A histidine in the loop near the C-terminus marked the binding site on this target, a phage tail assembly protein from Psychromonas. The binder was an antibody Fv, with heavy (HC) and light (LC) chains each numbered sequentially. All structures and effects on binding were computed predictions, not measurements.

Target: MVNKITKKVELIKPIDVEEGEPIKSVELREPRAGEMRGLSFTNIMQLDVDTMTVLIPRISDLTERQMLNLSPVNMTPLFTGVVGFFVHIDSPSE

Starting binder: VH: EVQLVQSGAEVKKPGASVKVSCKASGFDITKYLIHWVRQRPGQGLEWIGWIDKIISFSMFDPKFQGKARITVDASISTAYLELSRLRSDDTAVYYCSRIQKNYWGQGTLVTVSS VL: AVVMTQTPLSLPVTLGQPASISCKSSQSLVQFDGNINLNWFQQRPGQSPKRLIYLVSNRASGVPDRFSGSGSGTDFTLKISRVEAEDLGVYYCWQRLVLQITFGQGTKLEIK

Predicted starting complex, target first:
């Protein structure tokens, strides 16, 4: 059975939108080969801002314009959410 | 039972290379990060890096970039740390670890002296 | 890079008395999900490091309840309510905010 894998990223600073409530969290979808097209895996793992600005709109409801205006404080939570799809990190919990 | 068993102590001269092995049992070595950590005599812990075998990617502390290489041979459930261009201040105990889960090898003393 | 700073580096204690060790990070350790991956290791002489505390305040299995961790964002504390002889050794905080690990310098707990 193939299910869509997602994770919720809590933003440190909400993103203002023209209409409606500010965006307080972002749902990221697991990147597939199509979303990674034209992007360097090494640049993703190194948290390259240009690469993430292209990738995140492909796997979330954020737009490229919102990424170009992203507050720096939100970069770490979003970028680490992305790399967590790839790296096989042990859970701290027992 | 999870175990990490490392190769024996090594004595090397400056400029040589060393390759330390870390054999895993009780888990699939390819499914988790394998970390390497060193401790020089009388000093604290230093993180060297990790390998993720599935994605074929290693990450290192900047001071070990280009000096350390971490590999995994999945067929024998063994990770390796290779250090090149050894200097006397590379004398240390080297540990492999699943650090977050607190699984440690017994440590391998590497002595670099003339 | 995230720098972890421990104080004190040497902590002489009297058995049966409390001990407290500070660990400060150069930046917030809050992850994408609100967790803080801040950990404490104990290293007794001649042994591999041993996990005491994970996620700021959770005691690892088999760790006595005289050990407690606390803190927020950048400031963290390990406390031992009553020091016992088996507690002597070196204590390290360490973090994994993103992909790299950094250790504090270590705090040597020793008898006065």
């Amino acid at each position: 059975m193939v299910n869509k894998i997602t994770k919720k990223v809590e933003l440190i600073k909400p993103i203002d939108v023209e209409e409606g409530e500010p965006i307080k969290s972002v749902e990221l979808r697991e990147p597939r080969a199509g979303e990674m097209r034209g992007l360097s895996f090494t640049n993703i793992m190194q948290l390259d801002v240009d690469t993430m600005t292209v990738l995140i709109p492909r796997i979330s409801d954020l737009t490229e314009r919102q990424m170009l205006n992203l507050s720096p404080v939100n970069m770490t939570p979003l970028f680490t959410g992305v790399v967590g799809f790839f790296v096989h990190i042990d859970s701290p919990s027992e | 039972e999870v175990q990490l068993v490392q190769s024996g102590a090594e004595v090397k001269k400056p400029g040589a290379s060393v390759k330390v092995s870390c054999k895993a049992s009780g888990f699939d070595i390819t499914k988790y990060l394998i970390h390497w950590v060193r401790q020089r005599p009388g000093q604290g812990l230093e993180w060297i890096g990790w390998i993720d075998k599935i994605i074929s990617f290693s990450m290192f502390d900047p001071k070990f970039q280009g000096k350390a290489r971490i590999t995994v041979d999945a067929s024998i459930s063994t990770a390796y740390l290779e250090l090149s261009r050894l200097r006397s201040d590379d004398t240390a105990v080297y540990y492999c670890s699943r650090i977050q889960k607190n699984y440690w090898g017994q440590g391998t003393l590497v002595t670099v002296s003339s | 890079a995230v720098v972890m700073t421990q104080t004190p580096l040497s902590l002489p204690v009297t058995l049966g008395q409390p001990a407290s060790i500070s660990c400060k990070s150069s930046q917030s350790l809050v992850q994408f999900d609100g967790n803080i991956n801040l950990n404490w290791f104990q290293q007794r002489p001649g042994q591999s490091p041993k996990r005491l505390i994970y996620l700021v305040s959770n005691r690892a299995s088999g760790v006595p309840d005289r050990f407690s961790g606390s803190g927020s964002g950048t400031d963290f504390t390990l406390k031992i309510s009553r020091v016992e002889a088996e507690d002597l050794g070196v204590y390290y905080c360490w973090q994994r905010l993103v992909l790299q690990i950094t250790f504090g310098q270590g705090t040597k707990l020793e008898i006065k």

That histidine, H88, lay between V87 and I89, followed by the acidic D90. Each design was compared with the parent, the best binder up to that point.

## Design 1: HC R98K

HC R98 formed a salt bridge with target D90. R98K was predicted to weaken binding, and the parent was kept. Lysine preserved the bridge, so the contacts did not explain the loss, although arginine's broader guanidinium group may have held the carboxylate better.

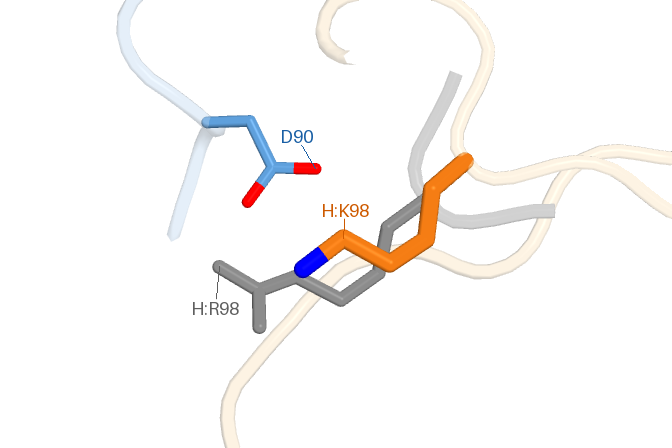
HC R98K beside target D90, with the old side chain in gray, the new in orange and target residues in blue. Here and below, any dashes link polar atoms that lie close in one sampled model; some don't hold up in repeat predictions, and the text doesn't count them.

## Design 2: HC D52K/K101R, LC F32S

HC D52 hydrogen-bonded to target H88, HC K101 lay against D90 and bonded to the backbone of S91 and S93, and LC F32 touched K7, V9, P77 and G81. One would expect this variant to bind far more weakly than the parent. No reliable pose emerged. Reversing the charge beside H88 was a plausible but unisolated cause.

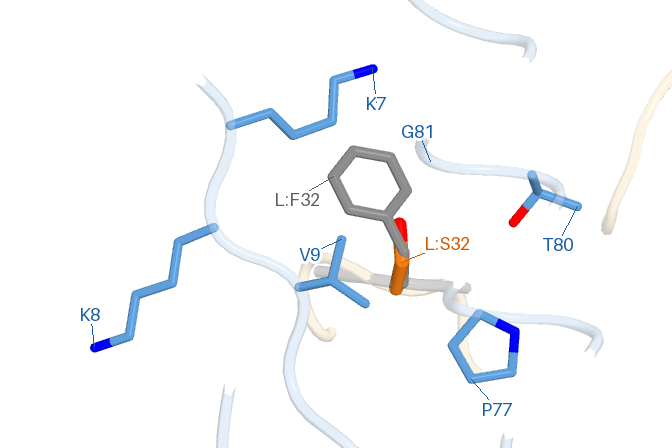
LC F32S with target K7, K8, V9, P77, T80 and G81.

## Design 3: LC Y54W

LC Y54, a framework residue, rested on target P92, S93 and E94. The Y54W variant was modelled as about as tight a binder as the parent, which was retained. Tryptophan still covered P92 and S93, suggesting that either aromatic ring could serve.

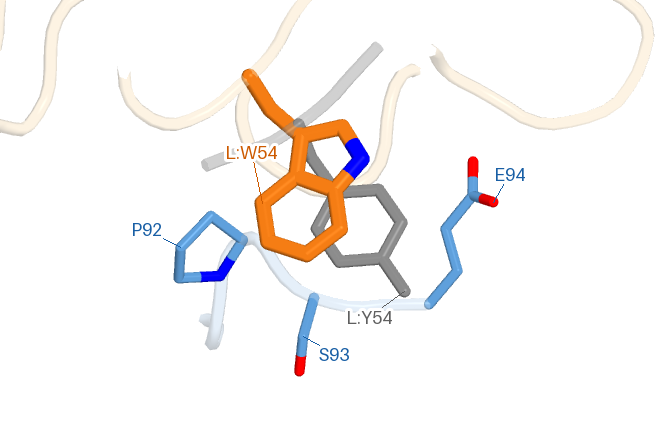
LC Y54W with target P92, S93 and E94.

## Design 4: HC K31F/I55N, LC L99G

HC K31 grazed target H88, HC I55 packed against F41, F86 and V87, and LC L99 met V83 and V87. Together the substitutions were predicted to weaken binding greatly. The complex could not be placed with confidence, perhaps because two greasy contacts with V87 were removed at once.

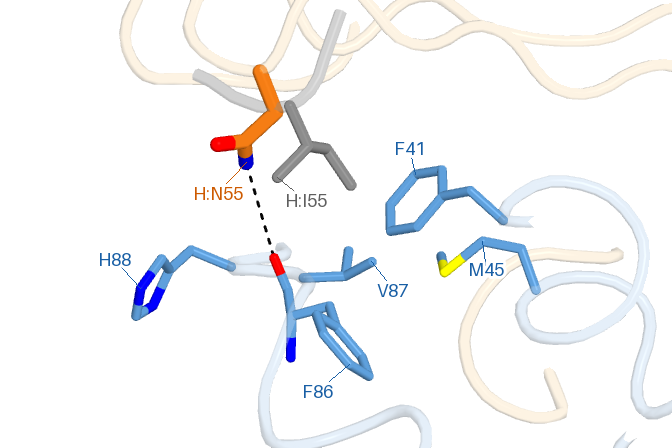
HC I55N with target F41, M45, F86, V87 and H88.

## Design 5: HC I54Q

HC I54 leaned on target H88. One would expect the I54Q variant to bind about as tightly as the parent, and it was not adopted. Glutamine kept the contact and added a hydrogen bond to H88, which may only have repaid the cost of desolvating its amide.

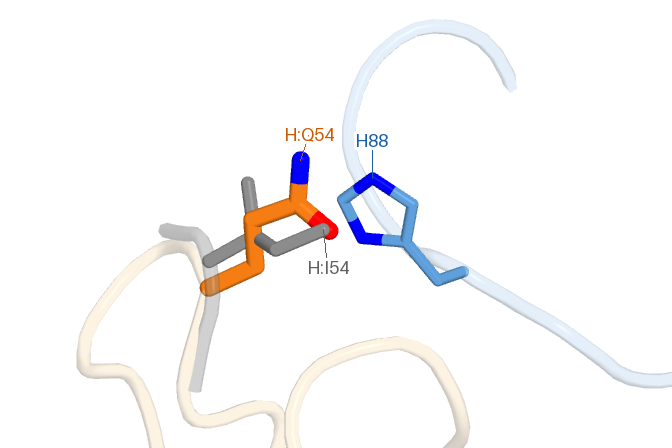
HC I54Q beside target H88.

## Design 6: LC F32S

LC F32 lay among target K7, V9, P77 and G81, its backbone bonded to that of E10. With F32S alone, the model gave a tighter binder, which became the parent. Serine hydrogen-bonded to the backbone of target K8, while HC I55 gained M45, HC M59 gained T80, and LC L97 and V98 left the target. Removing the bulky ring probably let the Fv settle differently. The result also pointed to the HC substitutions as the trouble in design 2.

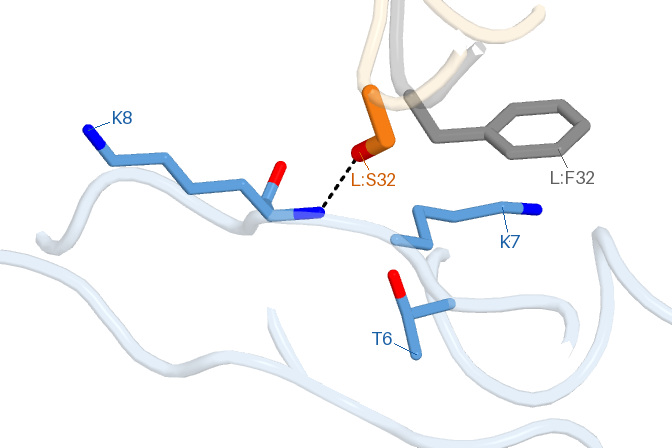
LC F32S with target T6, K7 and K8.

## Design 7: HC Y32L

HC Y32 only brushed target H88 and D90. Y32L weakened predicted binding and was dropped. Leucine made the same faint contacts, but HC L33 lost target V87, and LC R51 and Y54 lost P92. The tyrosine may therefore have helped position the surrounding loops.

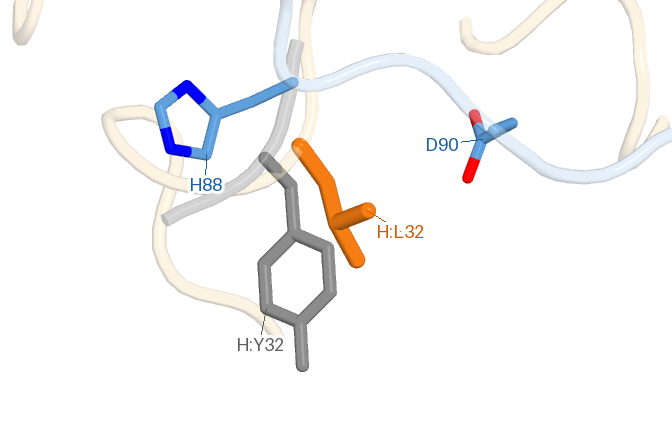
HC Y32L with target H88 and D90.

## Design 8: LC L55M

LC L55 sat against target P92. The L55M variant would be expected to bind much as the parent did, so leucine stayed. Methionine also met P92, apparently an equivalent nonpolar surface for the proline ring.

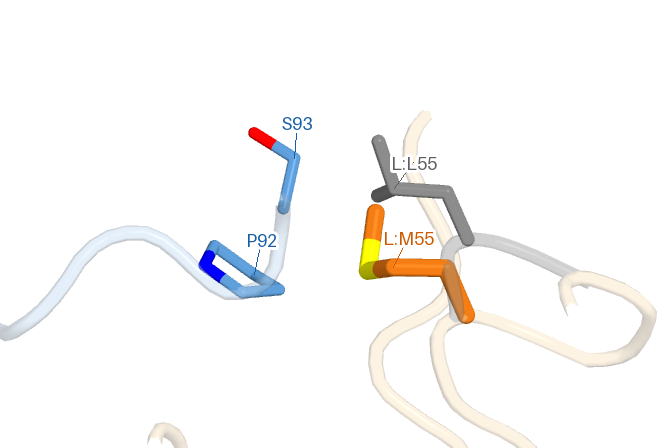
LC L55M with target P92 and S93.

## Design 9: HC L33W, LC S32T/Y54L

HC L33 spanned target V87, H88 and I89, LC S32 bonded to the K8 backbone, and LC Y54 covered P92 and S93. The resulting Fv was modelled as a far looser binder than the parent. It had no dependable pose. Tryptophan may have crowded the H88 segment, but the three effects could not be separated.

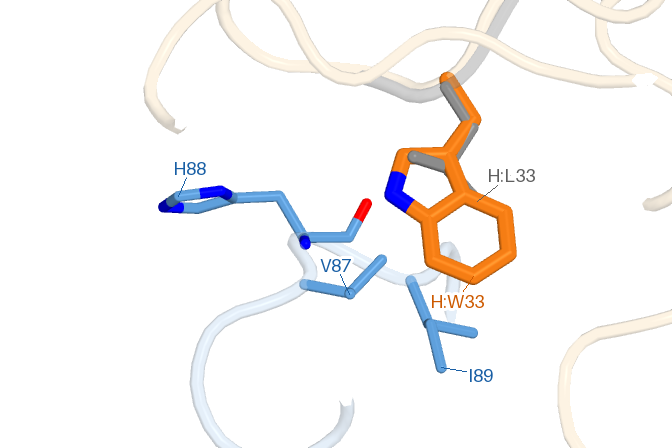
HC L33W with target V87, H88 and I89.

## Design 10: HC I55M

HC I55 packed against target F41, M45, F86 and V87. I55M was predicted to weaken binding sharply and was rejected. Methionine touched H88 instead of V87, and HC L33 and LC L99 also lost V87. This patch seemed to need the compact, branched shape of isoleucine as well as its hydrophobicity.

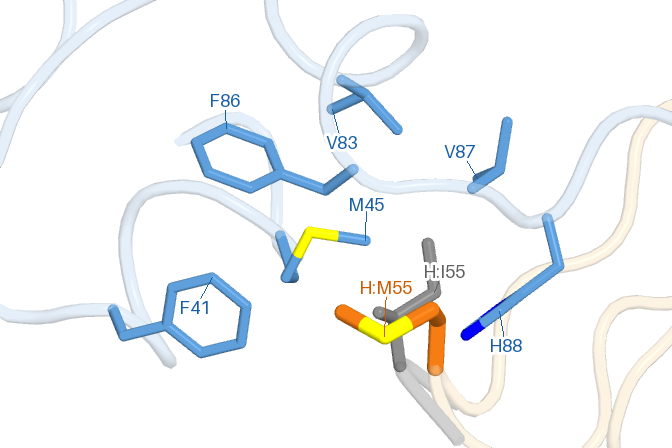
HC I55M with target F41, M45, V83, F86, V87 and H88.

## Design 11: HC Y32N/I55L, LC L99F

HC Y32 skimmed target H88 and D90, HC I55 occupied the patch around F86, and LC L99 touched G84 and V87. One would expect this variant to bind far more weakly than the parent. Its placement was uncertain, leaving no contacts to interpret, though both HC positions had already appeared sensitive.

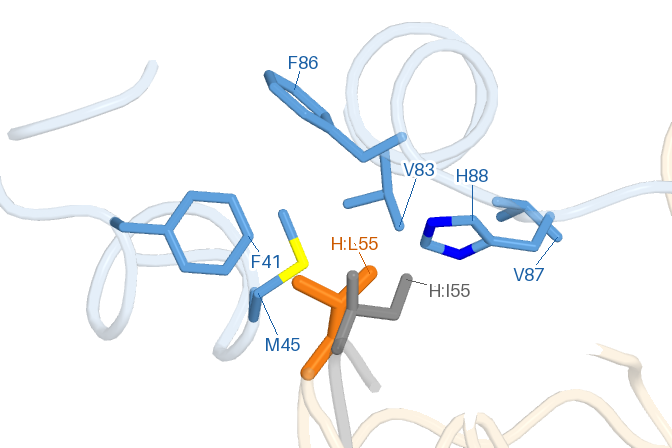
HC I55L with target F41, M45, V83, F86, V87 and H88.

## Design 12: LC V98Y

LC V98 had no stable contact with the target. The V98Y variant was computed to be a tighter binder and became the parent. Tyrosine reached target T76, P77 and T80, and HC F57 moved from V83 to M45 and Q46. The larger ring probably bridged a gap to the helix that valine could not.

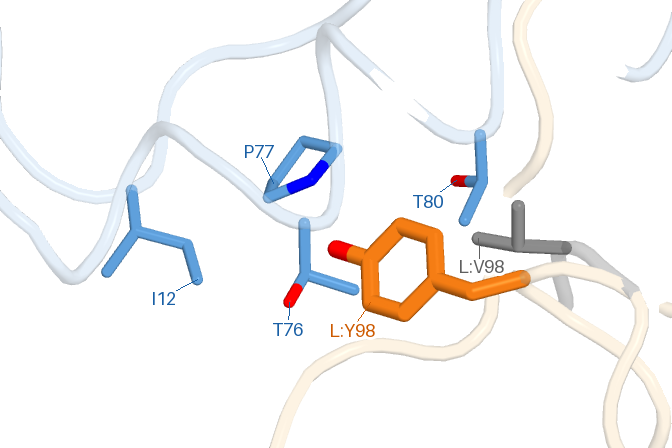
LC V98Y with target I12, T76, P77 and T80.

## Design 13: HC I55Q/K101Y, LC L99I

HC I55 met target M45, F86 and V87, HC K101 engaged D90, S91 and S93, and LC L99 lay along T80, V83 and G84. The combination greatly weakened predicted binding. No convincing pose was found. Either a polar amide in the hydrophobic patch or the loss of positive charge near D90 could have contributed.

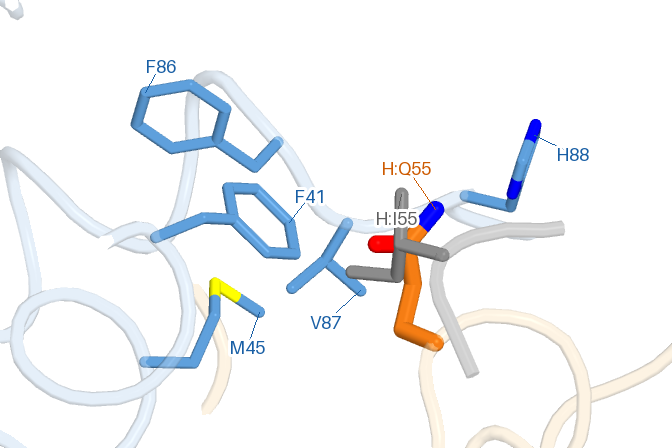
HC I55Q with target F41, M45, F86, V87 and H88.

## Design 14: LC Y54L

LC Y54 rested on target P92, S93 and E94. The Y54L variant would be expected to bind more weakly than the parent, and it was set aside. Leucine scarcely reached P92, and LC R51 lost its salt bridge with E94. Since tryptophan had been tolerated, a broad aromatic face seemed to be what supported the target's tail.

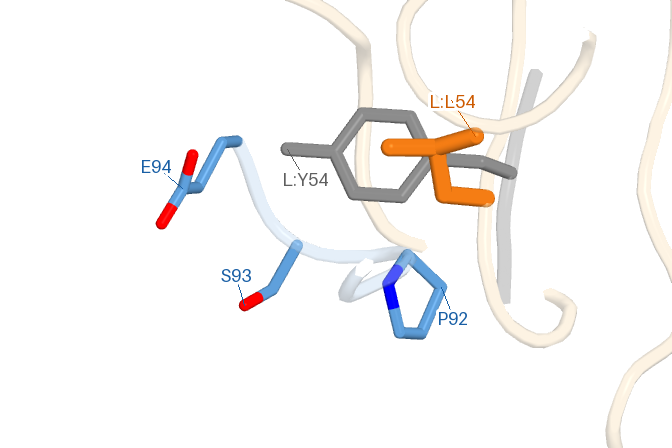
LC Y54L with target P92, S93 and E94.

## Design 15: HC N102G, LC R96M/I101V

LC R96 grazed target I89, while HC N102 and LC I101 made no lasting target contact. The model ranked this variant as a tighter binder, and all three substitutions were carried forward. None of the new residues held a steady contact, but HC Y32 gained target D90 and LC Q27 gained I12. The benefit was presumably indirect, perhaps through loop packing, and belonged to the set as a whole.

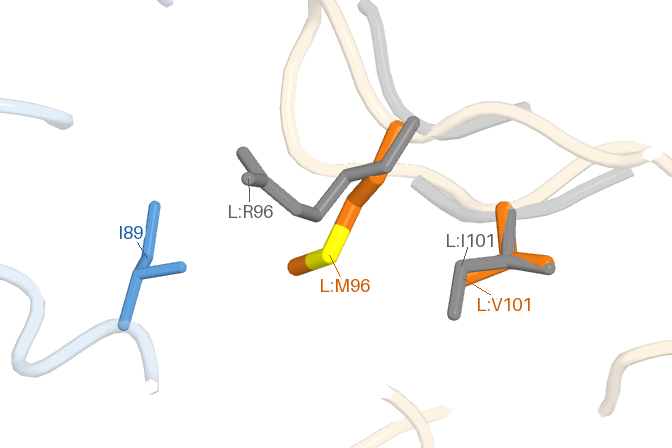
LC R96M/I101V with target I89.

## Design 16: HC L33M/F57D/Q100K

HC L33 lay across target V87, H88 and I89, HC F57 touched M45 and Q46, and HC Q100 met D90 and P92. These substitutions were predicted to weaken binding severely. No pose was well supported. A carboxylate beside the nonpolar M45 was one possible cause among the three.

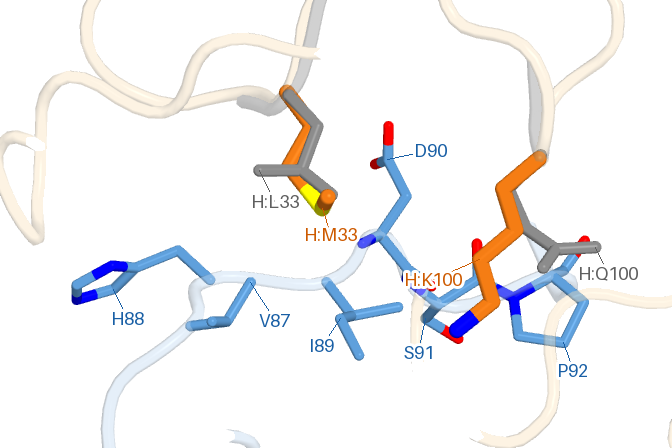
HC L33M/Q100K with target residues V87 through P92.

## Design 17: LC Y98R

LC Y98 packed against target T76, P77 and T80. One would expect the Y98R variant to bind more weakly than the parent, so tyrosine remained. Arginine left the helix and only brushed target E10, while LC L99 lost T80 and LC Q27 lost I12. A flexible, charged chain apparently suited this uncharged surface less well than a ring.

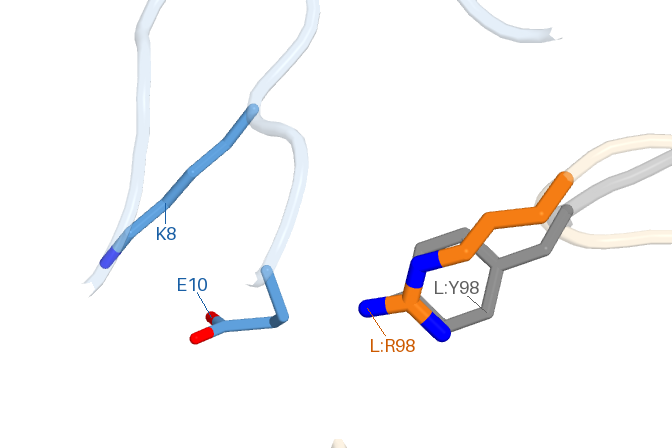
LC Y98R with target K8 and E10.

## What the target wanted

Design 15 was the best overall, carrying HC N102G and LC F32S/R96M/V98Y/I101V. It was predicted to bind far better than the starting Fv, with a confidently modelled interface.

Final binder: VH: EVQLVQSGAEVKKPGASVKVSCKASGFDITKYLIHWVRQRPGQGLEWIGWIDKIISFSMFDPKFQGKARITVDASISTAYLELSRLRSDDTAVYYCSRIQKGYWGQGTLVTVSS VL: AVVMTQTPLSLPVTLGQPASISCKSSQSLVQSDGNINLNWFQQRPGQSPKRLIYLVSNRASGVPDRFSGSGSGTDFTLKISRVEAEDLGVYYCWQMLYLQVTFGQGTKLEIK

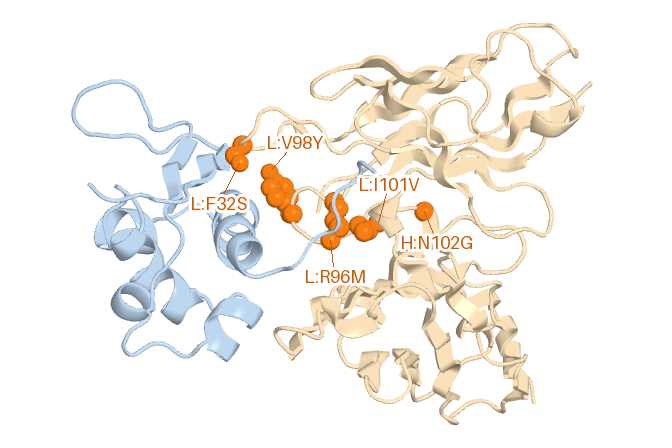
The whole final complex, with the target in pale blue, the binder in pale orange and side chains that differ from the start as orange spheres.

The predictions favored a nonpolar grip on target M45, F86 and V87, with isoleucine at HC 55 flanked by HC L33, W50 and F57 and LC L99. Target H88 was hydrogen-bonded by HC D52, and D90 was met by HC K101 and a salt bridge from HC 98, where arginine fared better than lysine. Most of these residues were never varied alone, so their individual worth remained uncertain.

Around this core, the predictions favored tyrosine at HC 32, an aromatic ring at LC 54 over target P92, a small serine at LC 32 beside K7 and K8, and tyrosine at LC 98 against T76, P77 and T80. HC 54 and LC 55 allowed some latitude. The changes to avoid were methionine at HC 55, leucine in place of tyrosine at HC 32 or LC 54, arginine at LC 98, and several simultaneous substitutions among the core contacts.